# Fitting an antibody to a basic helical surface

A protein surface crowded with arginine and lysine poses a chemical problem: a binder must accommodate positive charges that are comfortable in water, while also covering the nonpolar atoms between them. Our target, an AraC/XylS-type helix-turn-helix domain protein from Pseudomonas putida, presents such a surface to an antibody Fv. All structures and binding effects here are model predictions, and experiments might show otherwise.

Target sequence: MSLSLQGRLSRSRERLVKRLILDRLASGIEVQALADACYLSRSHFSRAFKRSTGVAPQLWIQQQRIVRARKLLRGSDLSLSQIALECGFCDQAHFCRSFARAVGDTPLGWRAGS

Starting antibody: VH: QVQLKESGPGLVAPSQSLSITCTVSGFSLSSYIVHWVRQPPGKGLEWLGVIYKRGKAFYNSALMSRVSISKDNSKSQVFLKMKSLQTDDTAMYYCARETDDSDTVSEAMDYWGQGTSVTVSS VL: QAVVTQESALTTSPGETVTLTCRSSTGAVAGGHYANWVQEKPDHLFTGLIGGANNRLPGVPARFSGSLIGDKAALTITGAQTEDEAIYFCALLYSHYWVFGGGTKLTVL

The predicted pose of the binder on its target:
Amino acid sequence: MSLSLQGRLSRSRERLVKRLILDRLASGIEVQALADACYLSRSHFSRAFKRSTGVAPQLWIQQQRIVRARKLLRGSDLSLSQIALECGFCDQAHFCRSFARAVGDTPLGWRAGS
Amino acid sequence: QVQLKESGPGLVAPSQSLSITCTVSGFSLSSYIVHWVRQPPGKGLEWLGVIYKRGKAFYNSALMSRVSISKDNSKSQVFLKMKSLQTDDTAMYYCARETDDSDTVSEAMDYWGQGTSVTVSS
Amino acid sequence: QAVVTQESALTTSPGETVTLTCRSSTGAVAGGHYANWVQEKPDHLFTGLIGGANNRLPGVPARFSGSLIGDKAALTITGAQTEDEAIYFCALLYSHYWVFGGGTKLTVL
């Protein structure tokens, strides 16, 4: 019996919370609200989410902001300030710093491909 | 049911050009990103490039002077073109779909075609 | 260009836990490399397993998990099954381009 499978979110709860995060990425979503949607305490939800995904909920949310930003940079003509808003960054400066740290290139460098 | 299928020439002479078509079904090319990957005989996989939803393509820098990726959304087709082929371009060539934002998994090559064999020989 | 290194072969038994690793020539594998794991079964059947280092794709059995361990990306199979005998590739994103490892042949005896 592997203990690594115990304490995970059910597949339906995992899909639900990931959908909520993605749908509310721009407006923001609090970890407490995700836990409430699963009828779990915040601490229980955070542990179960981490066992299911390998990372804490807030880190997973930040990873999705960067993913969305990378796709918008190459899939649209949106400005950096518009992308920052669409992805839930508080402003363009915060977006640019977070992006460079996560991706290893500036947003404009990523958009250009070189 | 998501499917990708590659179709290519099989045999190509050195210095000539290659055209491979990836025909997709079960999803829209306007909503998904597609990658091209090849596998030389007895070797691992080599990423060739990617085409984004609106048709912008990006390439492996080692190959970018020889590789072109385009698509036709209405025909559900993605195209790989390579020029100036040499014998070391012999490989299985694959197209692979990347997950969309509507999927709950970030940036993964989830579905792959069965590949098409290309041999570069005189 | 960066090099991604994997074990060439590993052997396990049904019910055992096995971990495959993926190392970057440029240093530690981080979240920004968005490690992917892909399974190849006979006759060139490729299927995605993991994206973003730790996100299991829909339909992938729960025994597969991805993580970052030390300086490497890792794929762990908890309770390996005979059907898991396959070649496993990892891929790492280096800013704008993906680099695949050489693949690990997993034998389940």

Numbering runs sequentially along each chain. Antibody residues are marked heavy or light; all others belong to the target. Each variant is built on, and compared with, the best design so far, called the reference.

## The helix bearing Arg70 and Lys71

The first variant combines heavy T104D and E107L in CDR-H3. Heavy Thr104 rests against Lys18, while heavy Glu107 lies on Val67 and forms a salt bridge with Arg70. Engineered into the reference, the mutations are predicted to loosen binding greatly. No reliable pose emerges. Leucine cannot pair with Arg70, a plausible cause, though the new aspartate may contribute.

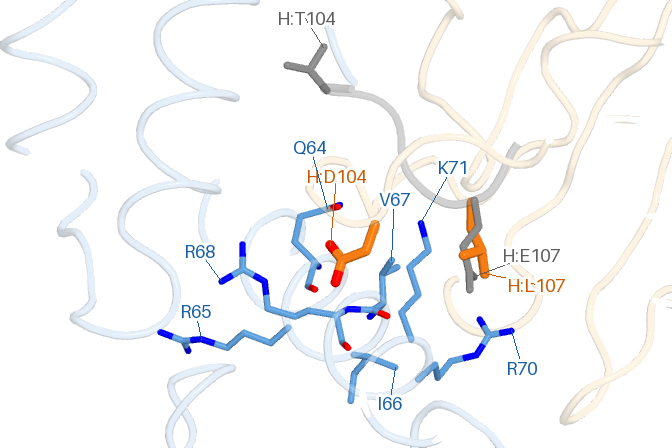
Heavy T104D and E107L laid onto the reference pose near Val67, Arg70 and Lys71, with old side chains gray, new ones orange and target residues blue. Throughout, dashed lines are the polar contacts of just the one model drawn; the discussion ignores those that don't recur across predictions.

Next come heavy E98T and light Y34F. Heavy Glu98 forms a salt bridge with Lys71, and light Tyr34 covers Val67 and Arg70. These changes sharply decrease predicted affinity, and the placement becomes uncertain. Threonine probably leaves Lys71 short of compensating charge, but the effect of removing the tyrosine hydroxyl cannot be separated out.

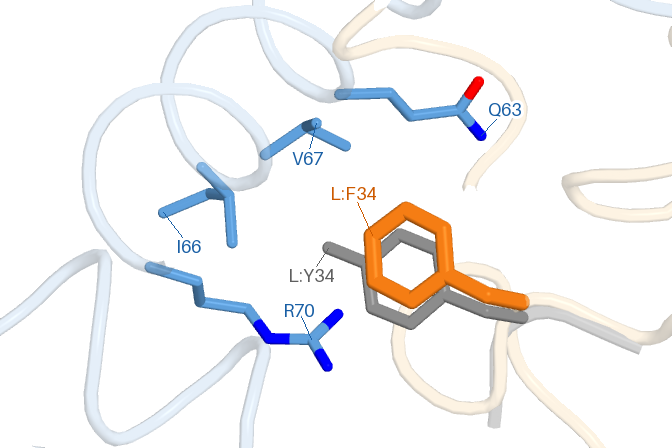
Light Y34F laid onto the reference pose beside Gln63, Val67 and Arg70.

Light Y34K replaces the same ring, and light L93G removes a leucine that grazes Arg70. As a result, much predicted affinity is lost, with no dependable complex. Lysine may repel Arg70, and glycine may make CDR-L3 too flexible.

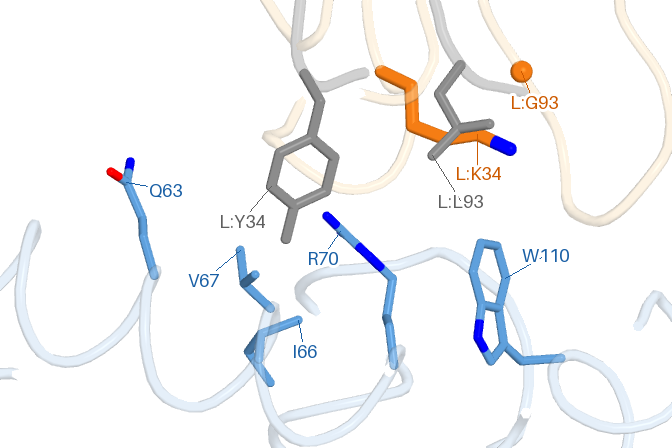
Light Y34K and L93G near Val67, Arg70 and Trp110.

## The heavy loops and the Arg74 region

Heavy R54M alters an arginine lying against Gly75, and heavy V105L alters a valine with no lasting target contact. Together they tighten modelled binding, and the variant becomes the reference. Heavy Met54 covers Gly75 and Ser76, while heavy Leu105 reaches Leu22, Gln64 and Val67. Shedding positive charge and extending a hydrophobic side chain both plausibly suit this surface.

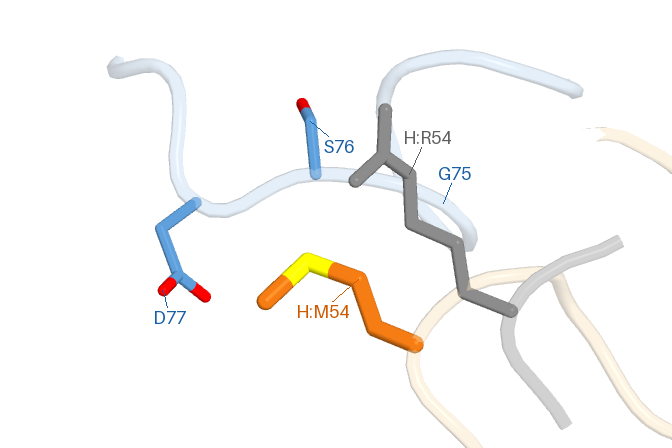
Heavy R54M beside Gly75, Ser76 and Asp77.

Heavy Y52R is paired with heavy D103S. The tyrosine sits against Arg74 and Gly75; the aspartate only brushes Arg19. The changes greatly decrease computed affinity and leave no credible pose. Both make the antibody more positive, and an arginine facing Arg74 seems especially unsuitable.

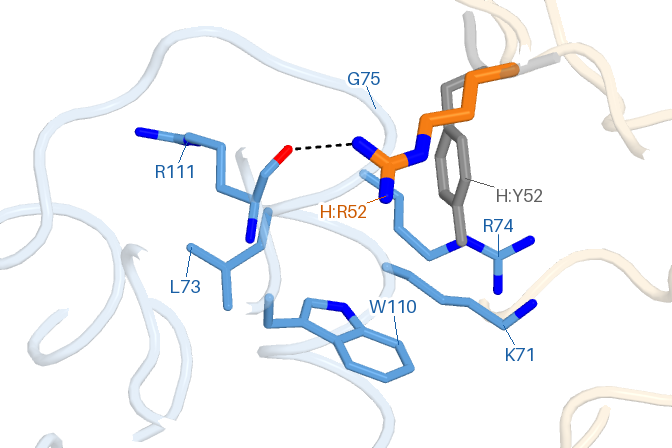
Heavy Y52R near Lys71, Arg74 and Gly75.

The next variant carries light N54S and S95Y. Light Asn54 touches Thr53 and hydrogen-bonds to its backbone, while light Ser95 skims Arg70, Val103 and Trp110. Affinity is predicted to be gained, and both mutations are kept. Light Tyr95 spreads over Val103, Asp105 and Trp110 and hydrogen-bonds to Asp105, and light Ser54 still touches Thr53. The added coverage may help, although light His96 loses its bond to Asp105 and heavy Leu105 leaves Val67.

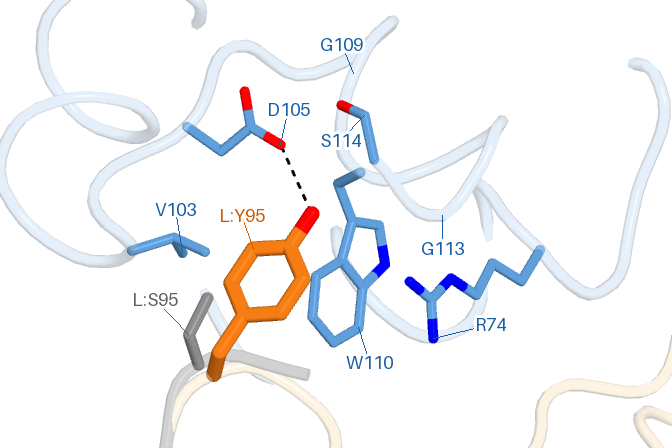
Light S95Y among Val103, Asp105 and Trp110.

Heavy F58D replaces a ring lying on Arg74 and Gly113, and heavy T99Y changes a residue whose backbone bonds to Lys71. The mutations are expected to loosen binding severely, and no convincing pose is found. Aspartate offers a complementary charge but probably cannot replace the ring's broad contact. Tyrosine may also crowd CDR-H3.

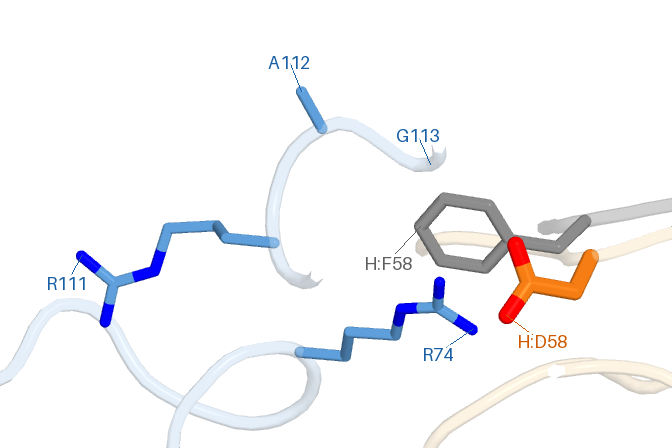
Heavy F58D laid onto the reference pose near Arg74, Arg111 and Gly113.

## Around Gln63, Lys18 and Arg19

Light G31N and Y34V both fall in CDR-L1. Light Gly31 lies just within reach of Gln63, and light Tyr34 now bonds to the Gln63 backbone while covering Val67. Predicted affinity decreases steeply, without a trustworthy pose. Valine may be too short and nonpolar here, or the loop may need glycine's conformational freedom.

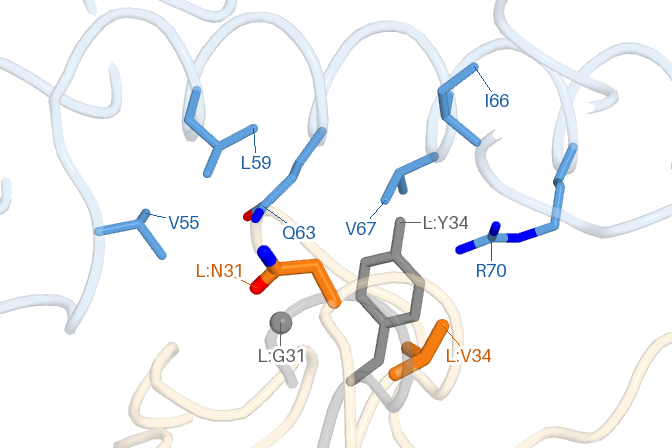
Light G31N and Y34V near Gln63, Val67 and Arg70.

Light G31H changes that glycine again, alongside heavy S102W at a serine whose backbone bonds to Arg19. Much of the computed affinity is lost, and the antibody has no well-defined placement. Both mutations put rings where small residues stood, so crowding is a reasonable guess.

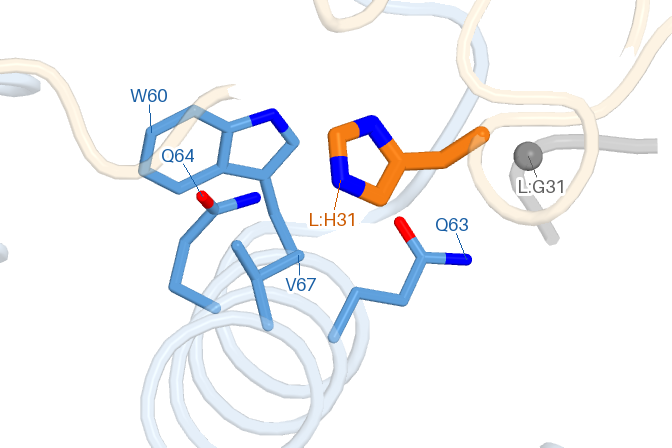
Light G31H beside Trp60, Gln63 and Gln64.

Heavy S102D revisits the serine, while light N55L replaces an asparagine hydrogen-bonded to Lys18. Engineered into the reference, the pair loosens predicted binding drastically, and the pose is again unresolved. Leucine cannot accept a bond from lysine, which may matter more than the added acid.

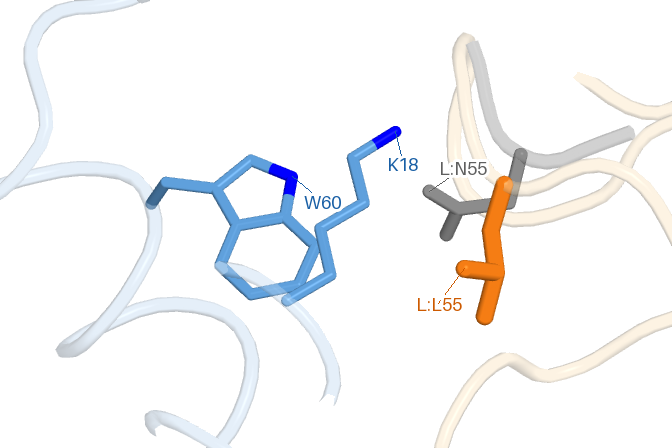
Light N55L beside Lys18 and Trp60.

Now heavy S102E joins light Y34Q, altering the serine bonded through its backbone to Arg19 and the tyrosine that engages Gln63 and Val67. The changes increase predicted affinity, giving a new reference. Yet heavy Glu102 makes no steady contact, and light Gln34 only grazes Val67 and Arg70. The contacts do not explain the gain, though longer-range attraction to the basic target might contribute. Evidently neither original side chain is indispensable.

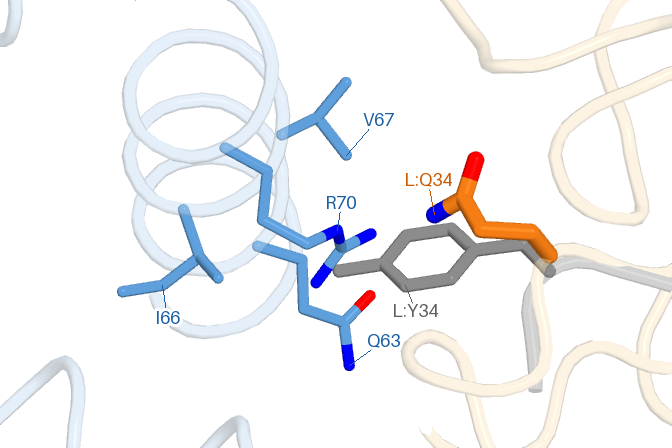
Light Y34Q near Gln63, Val67 and Arg70.

## The Trp110 and Thr53 flanks

Heavy K56N replaces a lysine bonded to the Ala112 backbone. With it, light Y95S removes the ring covering Val103, Asp105 and Trp110, along with its bond to Asp105. Predicted affinity is neither appreciably gained nor lost, so the reference stands. Heavy Asn56 bonds to the Arg74 backbone and light Ser95 to that of Val103, while light His96 regains Asp105 and touches Gly113. These substitutes may compensate, which cautions against crediting the earlier gain to light Tyr95 alone.

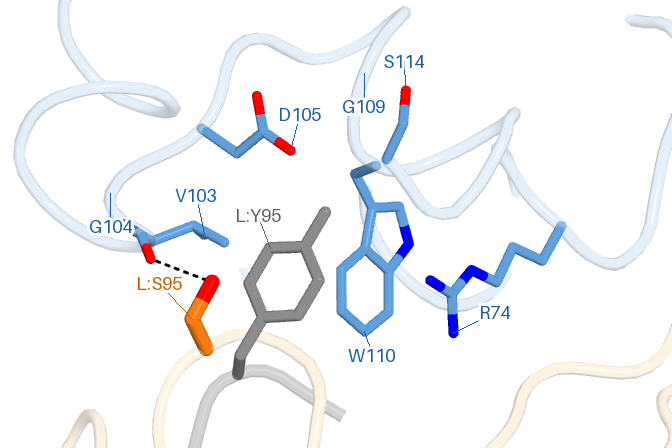
Light Y95S near Val103, Asp105 and Trp110.

Heavy F58Y adds a hydroxyl to the ring on Arg74 and Gly113. Light S54V replaces a serine that touches Thr53 and now bonds to Lys18 through both backbone and side chain. The mutations loosen modelled binding greatly. Light Val54 keeps only Thr53, and heavy Tyr58 trades Arg74 for a bond to the Arg111 backbone. Light His96 also loses its bond to Arg74. New contacts, including a salt bridge from heavy Glu107 to Arg74, apparently fail to offset these losses.

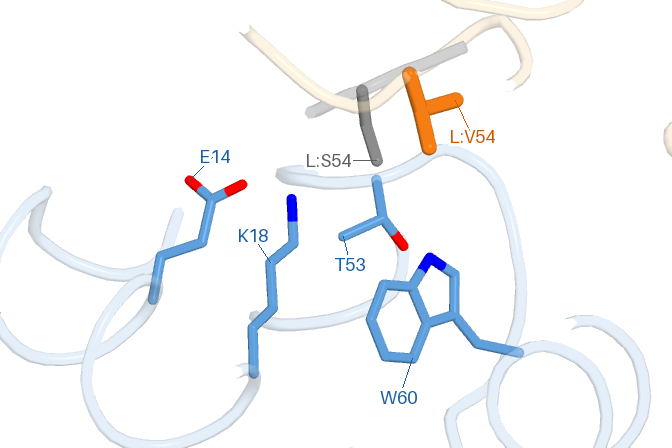
Light S54V near Lys18, Thr53 and Trp60.

Heavy T99V changes a threonine now only brushing Lys71. Light H96Q changes a histidine that bonds to Arg74 and rests against it and Trp110. Computed affinity increases, and both mutations are carried forward. Heavy Val99 remains peripheral, and light Gln96 keeps the Arg74 bond and Trp110 contact. Heavy Tyr52 loses a bond to Arg74, but the backbones of heavy Glu102 and Asp103 engage Arg19, and heavy Leu105 meets Gln64. A better-seated CDR-H3 may explain the gain.

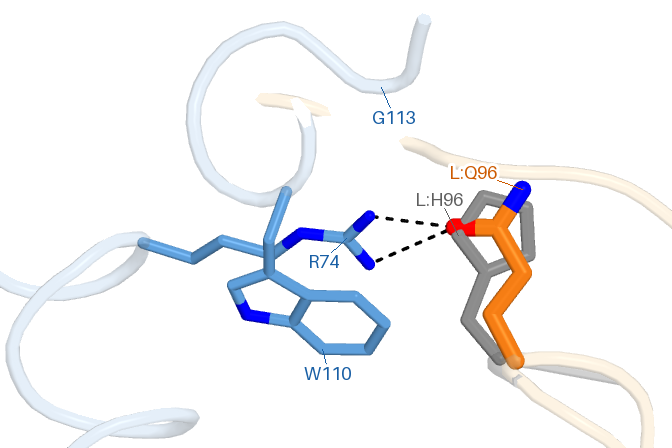
Light H96Q beside Arg74, Trp110 and Gly113.

Light S54N and Q96H restore starting residues in place of the serine at Lys18 and Thr53 and the glutamine at Arg74 and Trp110. As a result, predicted affinity is plainly lost. Light His96 still bonds to Arg74. Light Asn54 gains bonds to Trp60 and the Thr53 backbone but holds Lys18 only through its own backbone, and the framework residues light Ser67 and Leu68 lose Thr53. The smaller serine may let the framework settle closer, though neither reversion is tested alone.

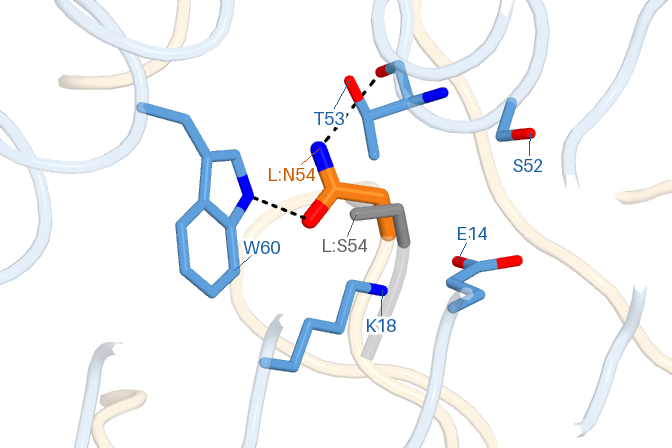
Light S54N near Lys18, Thr53 and Trp60.

## The whole interface

The best design carries heavy R54M, T99V, S102E and V105L with light Y34Q, N54S, S95Y and H96Q. It is predicted to bind far better than the starting antibody, with a confidently modelled interface.

Final antibody: VH: QVQLKESGPGLVAPSQSLSITCTVSGFSLSSYIVHWVRQPPGKGLEWLGVIYKMGKAFYNSALMSRVSISKDNSKSQVFLKMKSLQTDDTAMYYCAREVDDEDTLSEAMDYWGQGTSVTVSS VL: QAVVTQESALTTSPGETVTLTCRSSTGAVAGGHQANWVQEKPDHLFTGLIGGASNRLPGVPARFSGSLIGDKAALTITGAQTEDEAIYFCALLYYQYWVFGGGTKLTVL

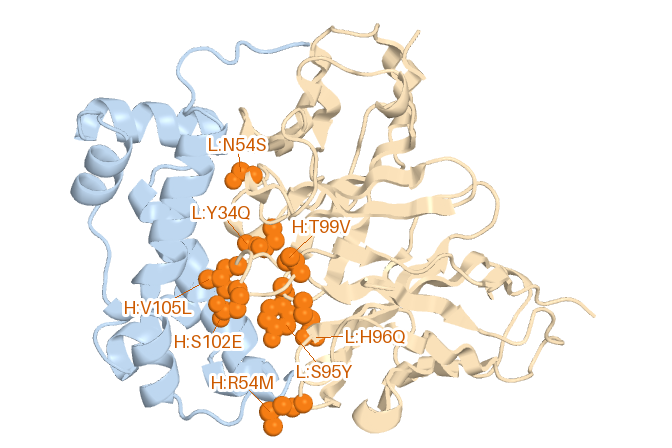
The final complex, with the target pale blue, the antibody pale orange and mutated side chains as orange spheres.

Because mutations come in pairs, individual preferences remain inferences. The predictions favor acids at the center, with heavy Glu98 and Asp101 meeting Lys71 and heavy Glu107 meeting Arg70. Arg74 suits aromatic cover from heavy Tyr52 and Phe58, plus a neutral hydrogen-bond partner in light Gln96. Lys18 suits the compact polar side chains of light Ser54 and Asn55, while Arg19 is held by the CDR-H3 backbone.

Around these, the predictions favor nonpolar reach from heavy Leu105 toward Leu22 and from heavy Met54 over Gly75 and Ser76. Light Tyr95 covers Val103 and Trp110 but appears replaceable. They disfavor variants that add positive charge near Arg70 or Arg74, remove the central acids, enlarge light Gly31, or offer Lys18 hydrocarbon in place of a polar partner.